# Designing a minibinder for a Thermotogota flavin reductase family protein

The target is a flavin reductase family protein from Thermotogota.

Target sequence: MQPLDMKKQFGIFPMPIVVIGTLHGTKVNFMTAAWAVQVDHNPPMVGMALSKDHLTSANIKTAGWFSINIPTADHVVATDYVGIHSGSETDKSNAFPVFYSRQKKAPMIEGCALSMECRLVQTFEINSDPFFIGKIEALFANGNYLTDDKPDFSKMPPLLYCSTDGSYWQVGERVAKAWSVGRKKDD

Starting binder sequence: MVKLVERKGNTVVLQDTESGNLYIIADVKDDELLEEVLEFFSEVAKHYREEGKKGILYFRIVD

The two are predicted to dock like this:
């Protein structure tokens, strides 16, 4: 083991990539994020660290709703596009095909592996930047990626982000079954 | 303003009377949802008119 310079290397990698959808009125915006996490399961809740300077952060605070969309490798170009361009400077409303739930609280991406309509329930400040907590109010899956009505990871080519060199990666091969492989004694 | 110009099964076609833009909305399963869609897409159409968007736009409601 050797030390690294923390001024040049920081953070957990790889990170799952998500695309956040927001509305300002009915104006659609999308932003790519690498700092989203599940924080509870009953009720199902997510957390996201964003910059206070992003249009997405302002839209979440104003509207109280956002979507989380899980892109696949097929979305990599559009995902990178909305991560590069500021929504305040570039109209990103046409970057993805959009669907809505009946409630119509946030735009969601047609064709993603999963999409979640989330209600903002709490905001924390971390060094002046918001950490948003949202409750997942509706969850949608792409039918092409289901097996027995469940999301099937083998059918979904997800995106991972590696911050060390700013690269996108696909997931490699399945290594083992969780909650099982560690029971080697009786197997 | 948008108006309903066609309803075929659960698919509705709305037209912005100012721009001529068409909005094709799939899976509008009942008349109550249609009323919600008309109100919501009236505001969507205003946004696209202000941005100068022209054409046919596709949406879906998942309930």
């Amino acid at each position: 083991m050797q030390p690294l310079d923390m001024k040049k290397q920081f953070g957990i990698f790889p990170m799952p990539i998500v695309v956040i959808g927001t509305l300002h009125g009915t104006k659609v915006n999308f932003m790519t994020a690498a700092w989203a996490v599940q924080v509870d399961h009953n009720p199902p809740m997510v957390g996201m660290a964003l910059s206070k300077d992003h249009l997405t952060s302002a839209n979440i605070k104003t509207a109280g709703w956002f979507s989380i969309n899980i892109p696949t490798a097929d979305h990599v170009v559009a995902t990178d596009y909305v991560g590069i361009h500021s929504g305040s400077e570039t109209d990103k409303s046409n970057a993805f095909p959009v669907f809505y739930s009946r409630q119509k609280k946030a735009p969601m991406i047609e064709g993603c592996a999963l999409s979640m309509e989330c209600r903002l329930v709490q905001t924390f400040e971390i060094n002046s930047d918001p950490f948003f907590i949202g409750k997942i109010e509706a969850l949608f899956a792409n039918g092409n990626y289901l097996t027995d009505d469940k999301p099937d990871f083998s059918k979904m080519p997800p995106l991972l982000y590696c911050s060390t060199d700013g690269s996108y990666w696909q997931v490699g091969e399945r290594v083992a079954k969780a909650w099982s492989v560690g029971r080697k004694k009786d197997d | 303003m948008v108006k309903l110009v066609e309803r075929k099964g659960n698919t509705v076609v709305l037209q912005d009377t100012e721009s001529g833009n068409l909005y094709i909305i799939a899976d509008v399963k009942d008349d109550e949802l249609l009323e919600e869609v008309l109100e919501f897409f009236s505001e969507v159409a205003k946004h696209y008119r202000e941005e100068g968007k022209k054409g046919i736009l596709y949406f879906r409601i998942v309930d």

All structures and binding effects described here are inferred by computation, and none has been measured.

## The binder's fourth strand and first helix

The first variant is R60L. Binder Arg60 sits on the fourth strand, where its backbone hydrogen-bonds to that of target Tyr100 and its side chain forms a salt bridge with target Glu110. Here is what R60L is predicted to do to this binder: it lowers affinity. Leu60 keeps the backbone pairing and rests against target Phe99, but it has no charge to offer Glu110. The new nonpolar contact apparently does not make up for the lost salt bridge, and the starting design remains the running best.

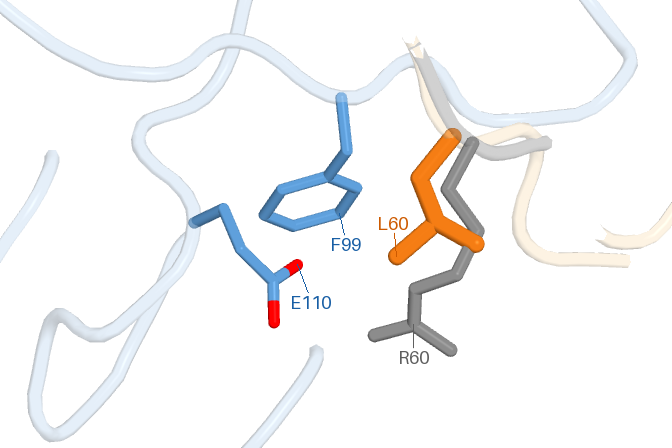
R60L is shown with target Phe99 and Glu110, with the old side chain in gray, the new one in orange and the target's residues in blue. Dashes in these pictures mark polar contacts in a single prediction; the text goes by what most predictions agree on, which may be fewer bonds.

V44I adds a methyl group to binder Val44, a residue of the first helix that lies against Thr26 in a target loop. The predicted verdict on this change is that it destabilizes binding. Ile44 touches the same threonine and finds no new partner. The space may suit the smaller valine, though the contacts alone do not explain the loss. Val44 stays.

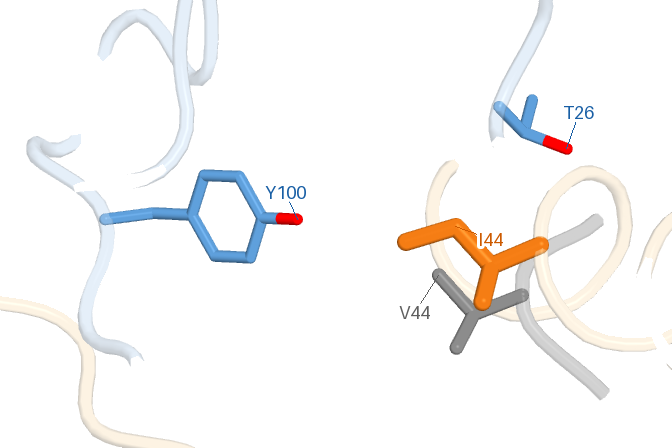
V44I is shown with target Thr26 and Tyr100.

L33D puts a carboxylate near the start of the same helix, where binder Leu33 leans on target Arg102. Following L33D, the target is expected to be bound less well than by the running best. The variant cannot be placed on the target with confidence, so there are no new contacts to read. An acid beside an arginine looks attractive, but arginine also has a hydrocarbon stem, and leucine may be supplying a nonpolar surface for it. Aspartate is also poorer at supporting a helix. The change is dropped.

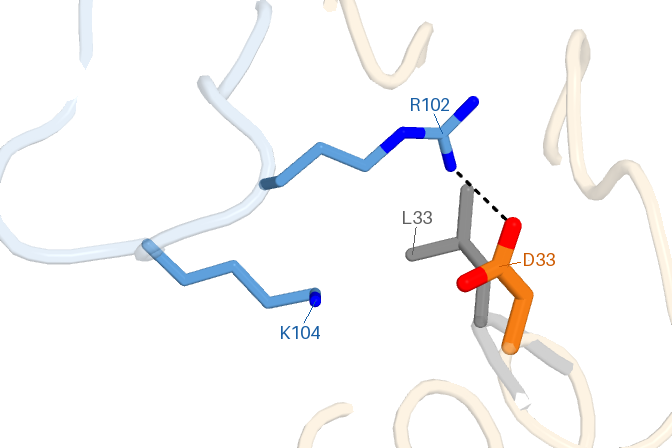
L33D is shown with target Arg102 and Lys104.

E51D shortens an acid at the far end of the helix. Binder Glu51 forms a salt bridge with target Lys27 while sitting close to the like charge of target Asp91. Computationally, the binder carrying E51D binds more favorably than the running best. In this model Asp51 lacks the salt bridge and is still near Asp91, so the contacts do not account for the gain. E51D is carried forward into the new running best.

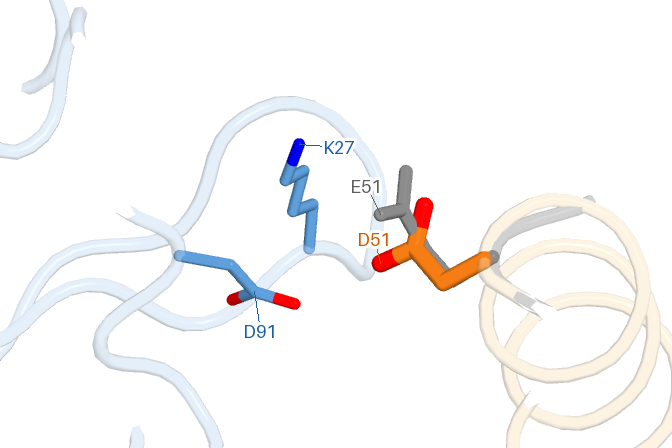
E51D is shown with target Lys27 and Asp91.

## The binder's loops and helix face

D30E/K53Q alters the loops on either side of the helix. Binder Asp30 makes a salt bridge with target Arg102, and binder Lys53 only grazes target Asn94. Compared with the running best, the pair is predicted to reduce affinity sharply. No reliable bound arrangement emerges. The longer acid might disturb the loop leading into the helix, or the positive charge at position 53 might matter more than its light contact suggests. Neither change can be blamed on its own, and both are set aside.

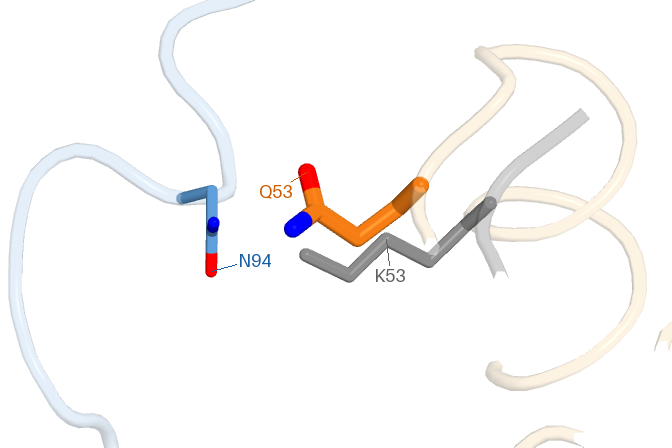
K53Q, one of the two changes in this variant, is shown with target Asn94.

F40W enlarges the aromatic ring in the middle of the helix, where binder Phe40 nestles among target Thr26, Tyr100 and Lys104. The modelled effect on this binder is a large drop in affinity. Trp40 still meets Tyr100 and Lys104 but no longer reaches Thr26. Binder Glu43 also loses its packing and its backbone hydrogen bond with Thr26, and binder Phe59 comes away from target Val98. Binder Glu32 does gain a salt bridge with target Arg102. Losses spread this widely suggest that the bulkier indole shifts the binder out of its seat. Phe40 is retained.

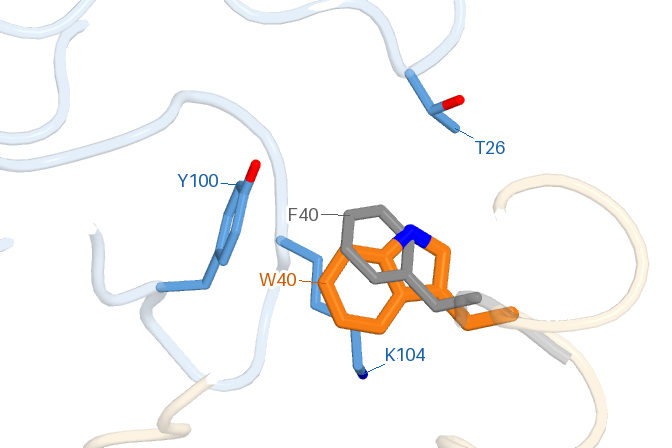
F40W is shown with target Thr26, Tyr100 and Lys104.

K53R swaps one positive side chain for another in the loop after the helix, where binder Lys53 brushes target Asn94. The computed verdict is neutral for binding. Arg53 donates a hydrogen bond to Asn94, but a polar contact in a loop may gain little over the hydrogen bonds both groups could make with water. The running best keeps its lysine.

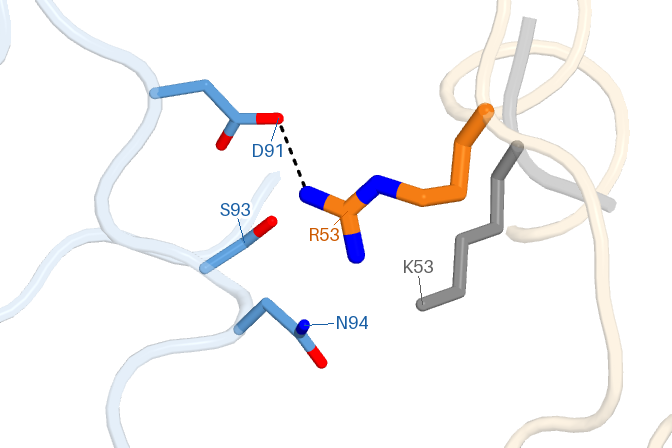
K53R is shown with target Asp91, Ser93 and Asn94.

L33K places a positive charge where binder Leu33 contacts target Arg102. With this change, the target is predicted to be bound far worse than by the running best. The modelling gives no trustworthy position for the binder. Repulsion from Arg102 could contribute, but aspartate also fared poorly here, so the sign of the charge is unlikely to be the whole explanation. The reading that fits both is that position 33 prefers a nonpolar side chain. L33K is discarded.

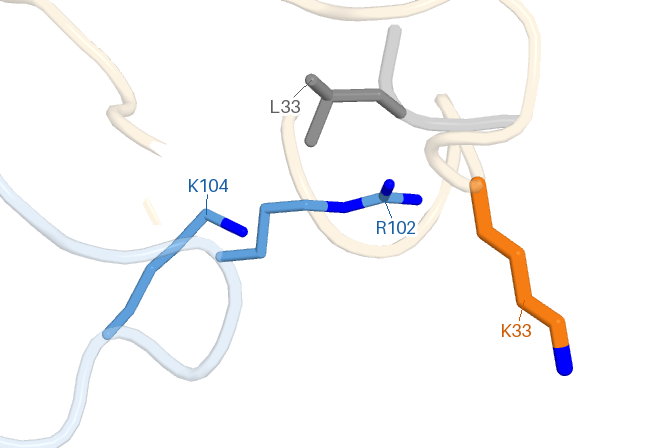
L33K is shown with target Arg102 and Lys104.

E32D trims the neighboring acid on the helix. In the running best, binder Glu32 makes only glancing contact with target Arg102. By computation, the variant binds comparably to the running best. Asp32 keeps the charge and touches Arg102 just as lightly, which suggests that side-chain length matters little here. The change is not adopted.

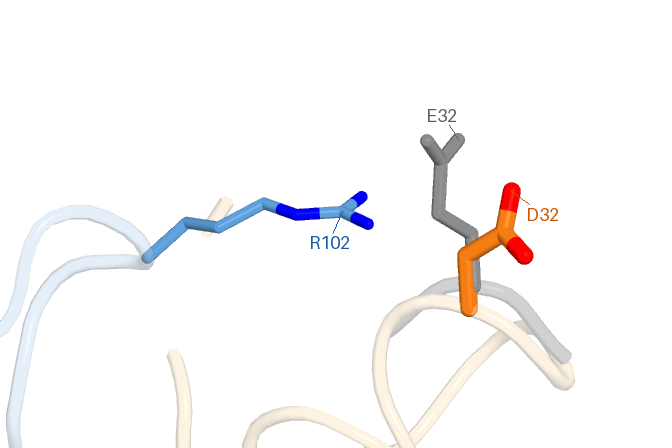
E32D is shown with target Arg102.

## Around target Lys27 and Tyr100

H47T replaces a ring with a small hydroxyl-bearing side chain in the later part of the helix, where binder His47 rests on target Lys27. Relative to the running best, H47T is predicted to enhance affinity. Thr47 holds the contact with Lys27 and adds a hydrogen bond to target Thr26. Threonine carries both a methyl and a hydroxyl close to the backbone, and this probably lets it pack and hydrogen-bond in the same small space. H47T joins E51D in the running best.

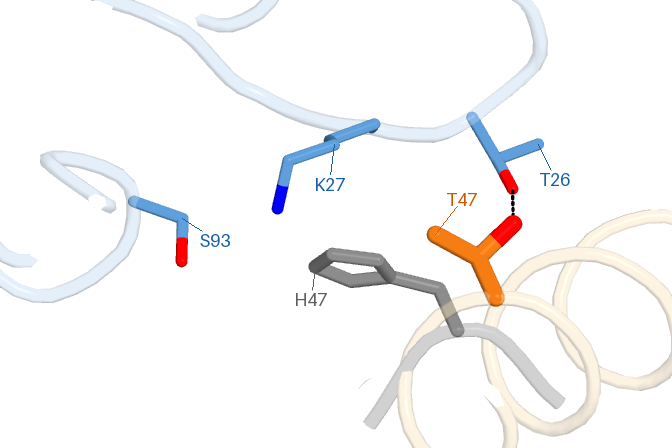
H47T is shown with target Thr26, Lys27 and Ser93.

F59Y/D63N changes the fourth strand and the binder's C-terminus. Binder Phe59 lies across target Val98 and Tyr100, while binder Asp63 both packs against target Arg102 and forms a salt bridge with it. Here is what the pair does in the prediction: it lowers affinity. Tyr59 keeps the same partners as phenylalanine, and Asn63 still touches Arg102 but gives up the salt bridge. That lost charge pair is a plausible cause, although the added hydroxyl at position 59 could also carry a cost, and this variant cannot separate the two. Neither change is kept.

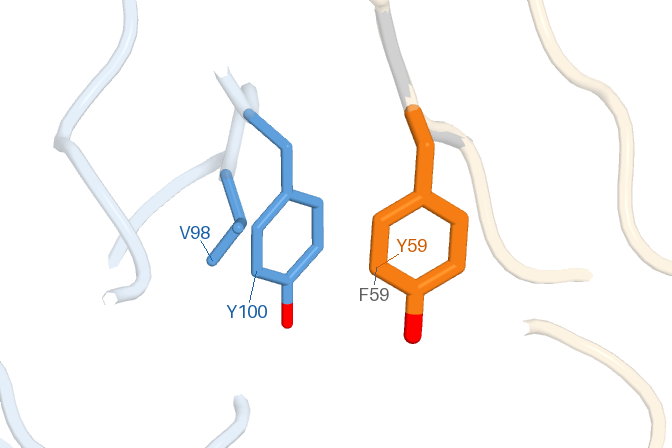
F59Y, one of the two changes in this variant, is shown with target Val98 and Tyr100.

## The binder's sheet and target Arg102

A26E/L33M combines a change on the third strand with one on the helix. Binder Ala26 has no lasting contact with the target, and binder Leu33 sits against target Arg102. The predicted verdict on the pair is stabilizing for binding. Glu26 makes no consistent contact either, while Met33 continues to pack against Arg102. Two salt bridges disappear, those from binder Asp30 to target Arg102 and from binder Glu36 to target Lys104, so neither seems essential.

Methionine is nonpolar and flexible, and it may fit along the arginine more comfortably than leucine, in keeping with the poor showing of charged residues there. Glu26 could instead act through the binder's fold or overall charge. The gain cannot be assigned to either change, and both enter the running best.

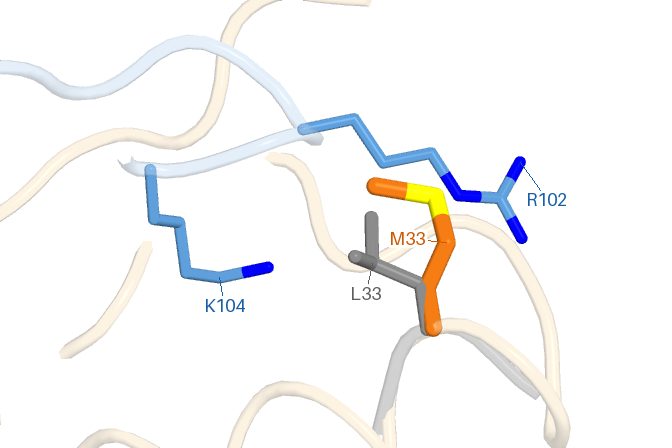
L33M, one of the two changes in this variant, is shown with target Arg102 and Lys104.

Y23F removes the hydroxyl from binder Tyr23, a third-strand residue with no persistent target contact. Following Y23F, the target is expected to be bound about as well as by the running best. Phe23 likewise stays clear of the target, and the retained ring presumably fills the same role within the binder. Tyr23 stays.

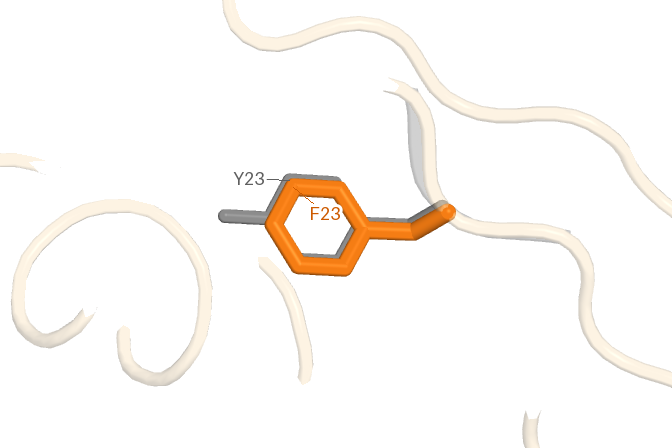
Y23F is shown alone, as no target residue is close enough to be drawn.

D63K reverses the side-chain charge at the C-terminus, where binder Asp63 lies against target Arg102 and forms a salt bridge with it. In the computation, this variant binds much less favorably than the running best. Lys63 only skims target Arg102 and Phe140. The salt bridge from binder Glu36 to target Lys104 returns, but evidently does not compensate. Replacing an attraction to Arg102 with a like charge is the likely cause, which agrees with the decline of the variant containing D63N. Asp63 is retained.

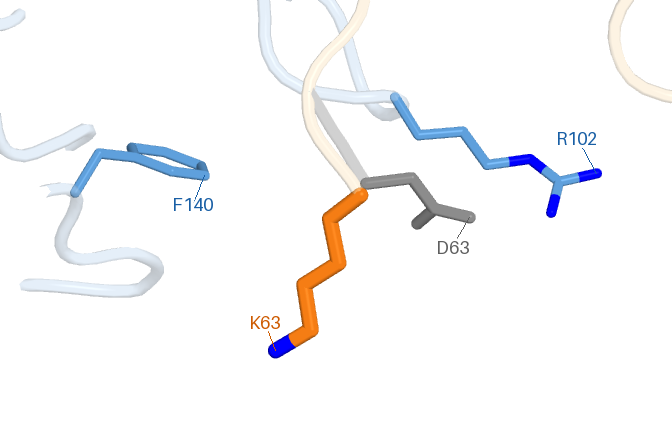
D63K is shown with target Arg102 and Phe140.

V62F puts an aromatic ring on the fourth strand. The side chain of binder Val62 contacts target Phe99 and Phe140, and its backbone pairs with those of target Tyr100 and Arg102. Compared with the running best, V62F is predicted to reduce affinity greatly. Phe62 keeps all these partners, and the salt bridge from binder Glu36 to target Lys104 reappears, so the contacts do not reveal the cause. The ring may be too large for the space beside the two phenylalanines, or it may lose the support that branched valine gives a strand. The change is dropped.

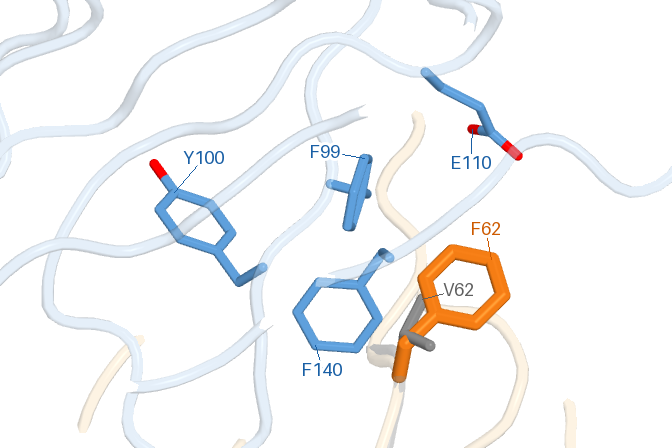
V62F is shown with target Phe99, Tyr100, Glu110 and Phe140.

## What this target wants

The best design overall carries A26E/L33M/H47T/E51D. It is predicted to bind far better than the starting design, and its interface is modelled with confidence.

Final binder sequence: MVKLVERKGNTVVLQDTESGNLYIIEDVKDDEMLEEVLEFFSEVAKTYREDGKKGILYFRIVD

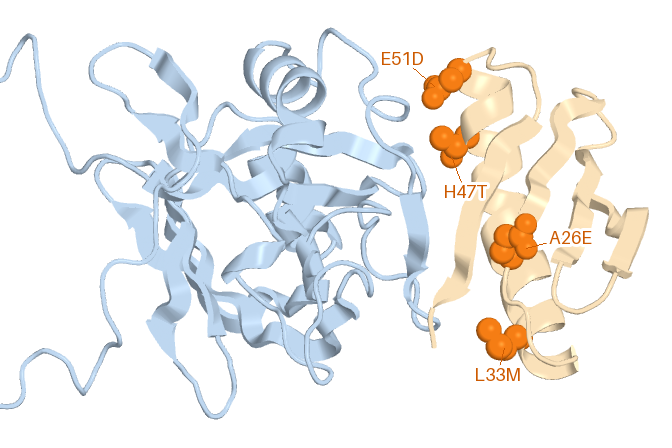
The whole final complex is shown with the target in pale blue, the binder in pale orange and the side chains that differ from the start as orange spheres.

The predictions favor a binder strand that pairs through its backbone with target Tyr100 and Arg102. Along it, binder Phe59 covers target Val98 and Tyr100, and Ile61 lies against Arg102. Position 60 does better with an arginine reaching target Glu110 than with leucine, and position 62 with a compact valine beside target Phe99 and Phe140 than with another ring.

Around target Arg102, the models favor acids together with a nonpolar contact. Binder Glu32, Glu36 and Asp63 form salt bridges with it in the final design, and Asp63 has the clearest support from the variants. Position 33 suits methionine or leucine.

On the helix, the favored side chains are phenylalanine at 40, among target Thr26, Tyr100 and Lys104, then valine at 44 and threonine at 47, which hydrogen-bonds to Thr26. Aspartate is preferred to glutamate at 51, and in the final model it does form a salt bridge with target Lys27. Binder Lys53 there pairs with target Asp91 and hydrogen-bonds to target Ser93, although both Asp51 and Lys53 also sit near like charges.

The predictions argue against extra bulk at binder positions 40, 44 and 62, either charge at 33, a positive charge at 63, and the combinations D30E/K53Q and F59Y/D63N. Conservative swaps at 23, 32 and 53 make little predicted difference.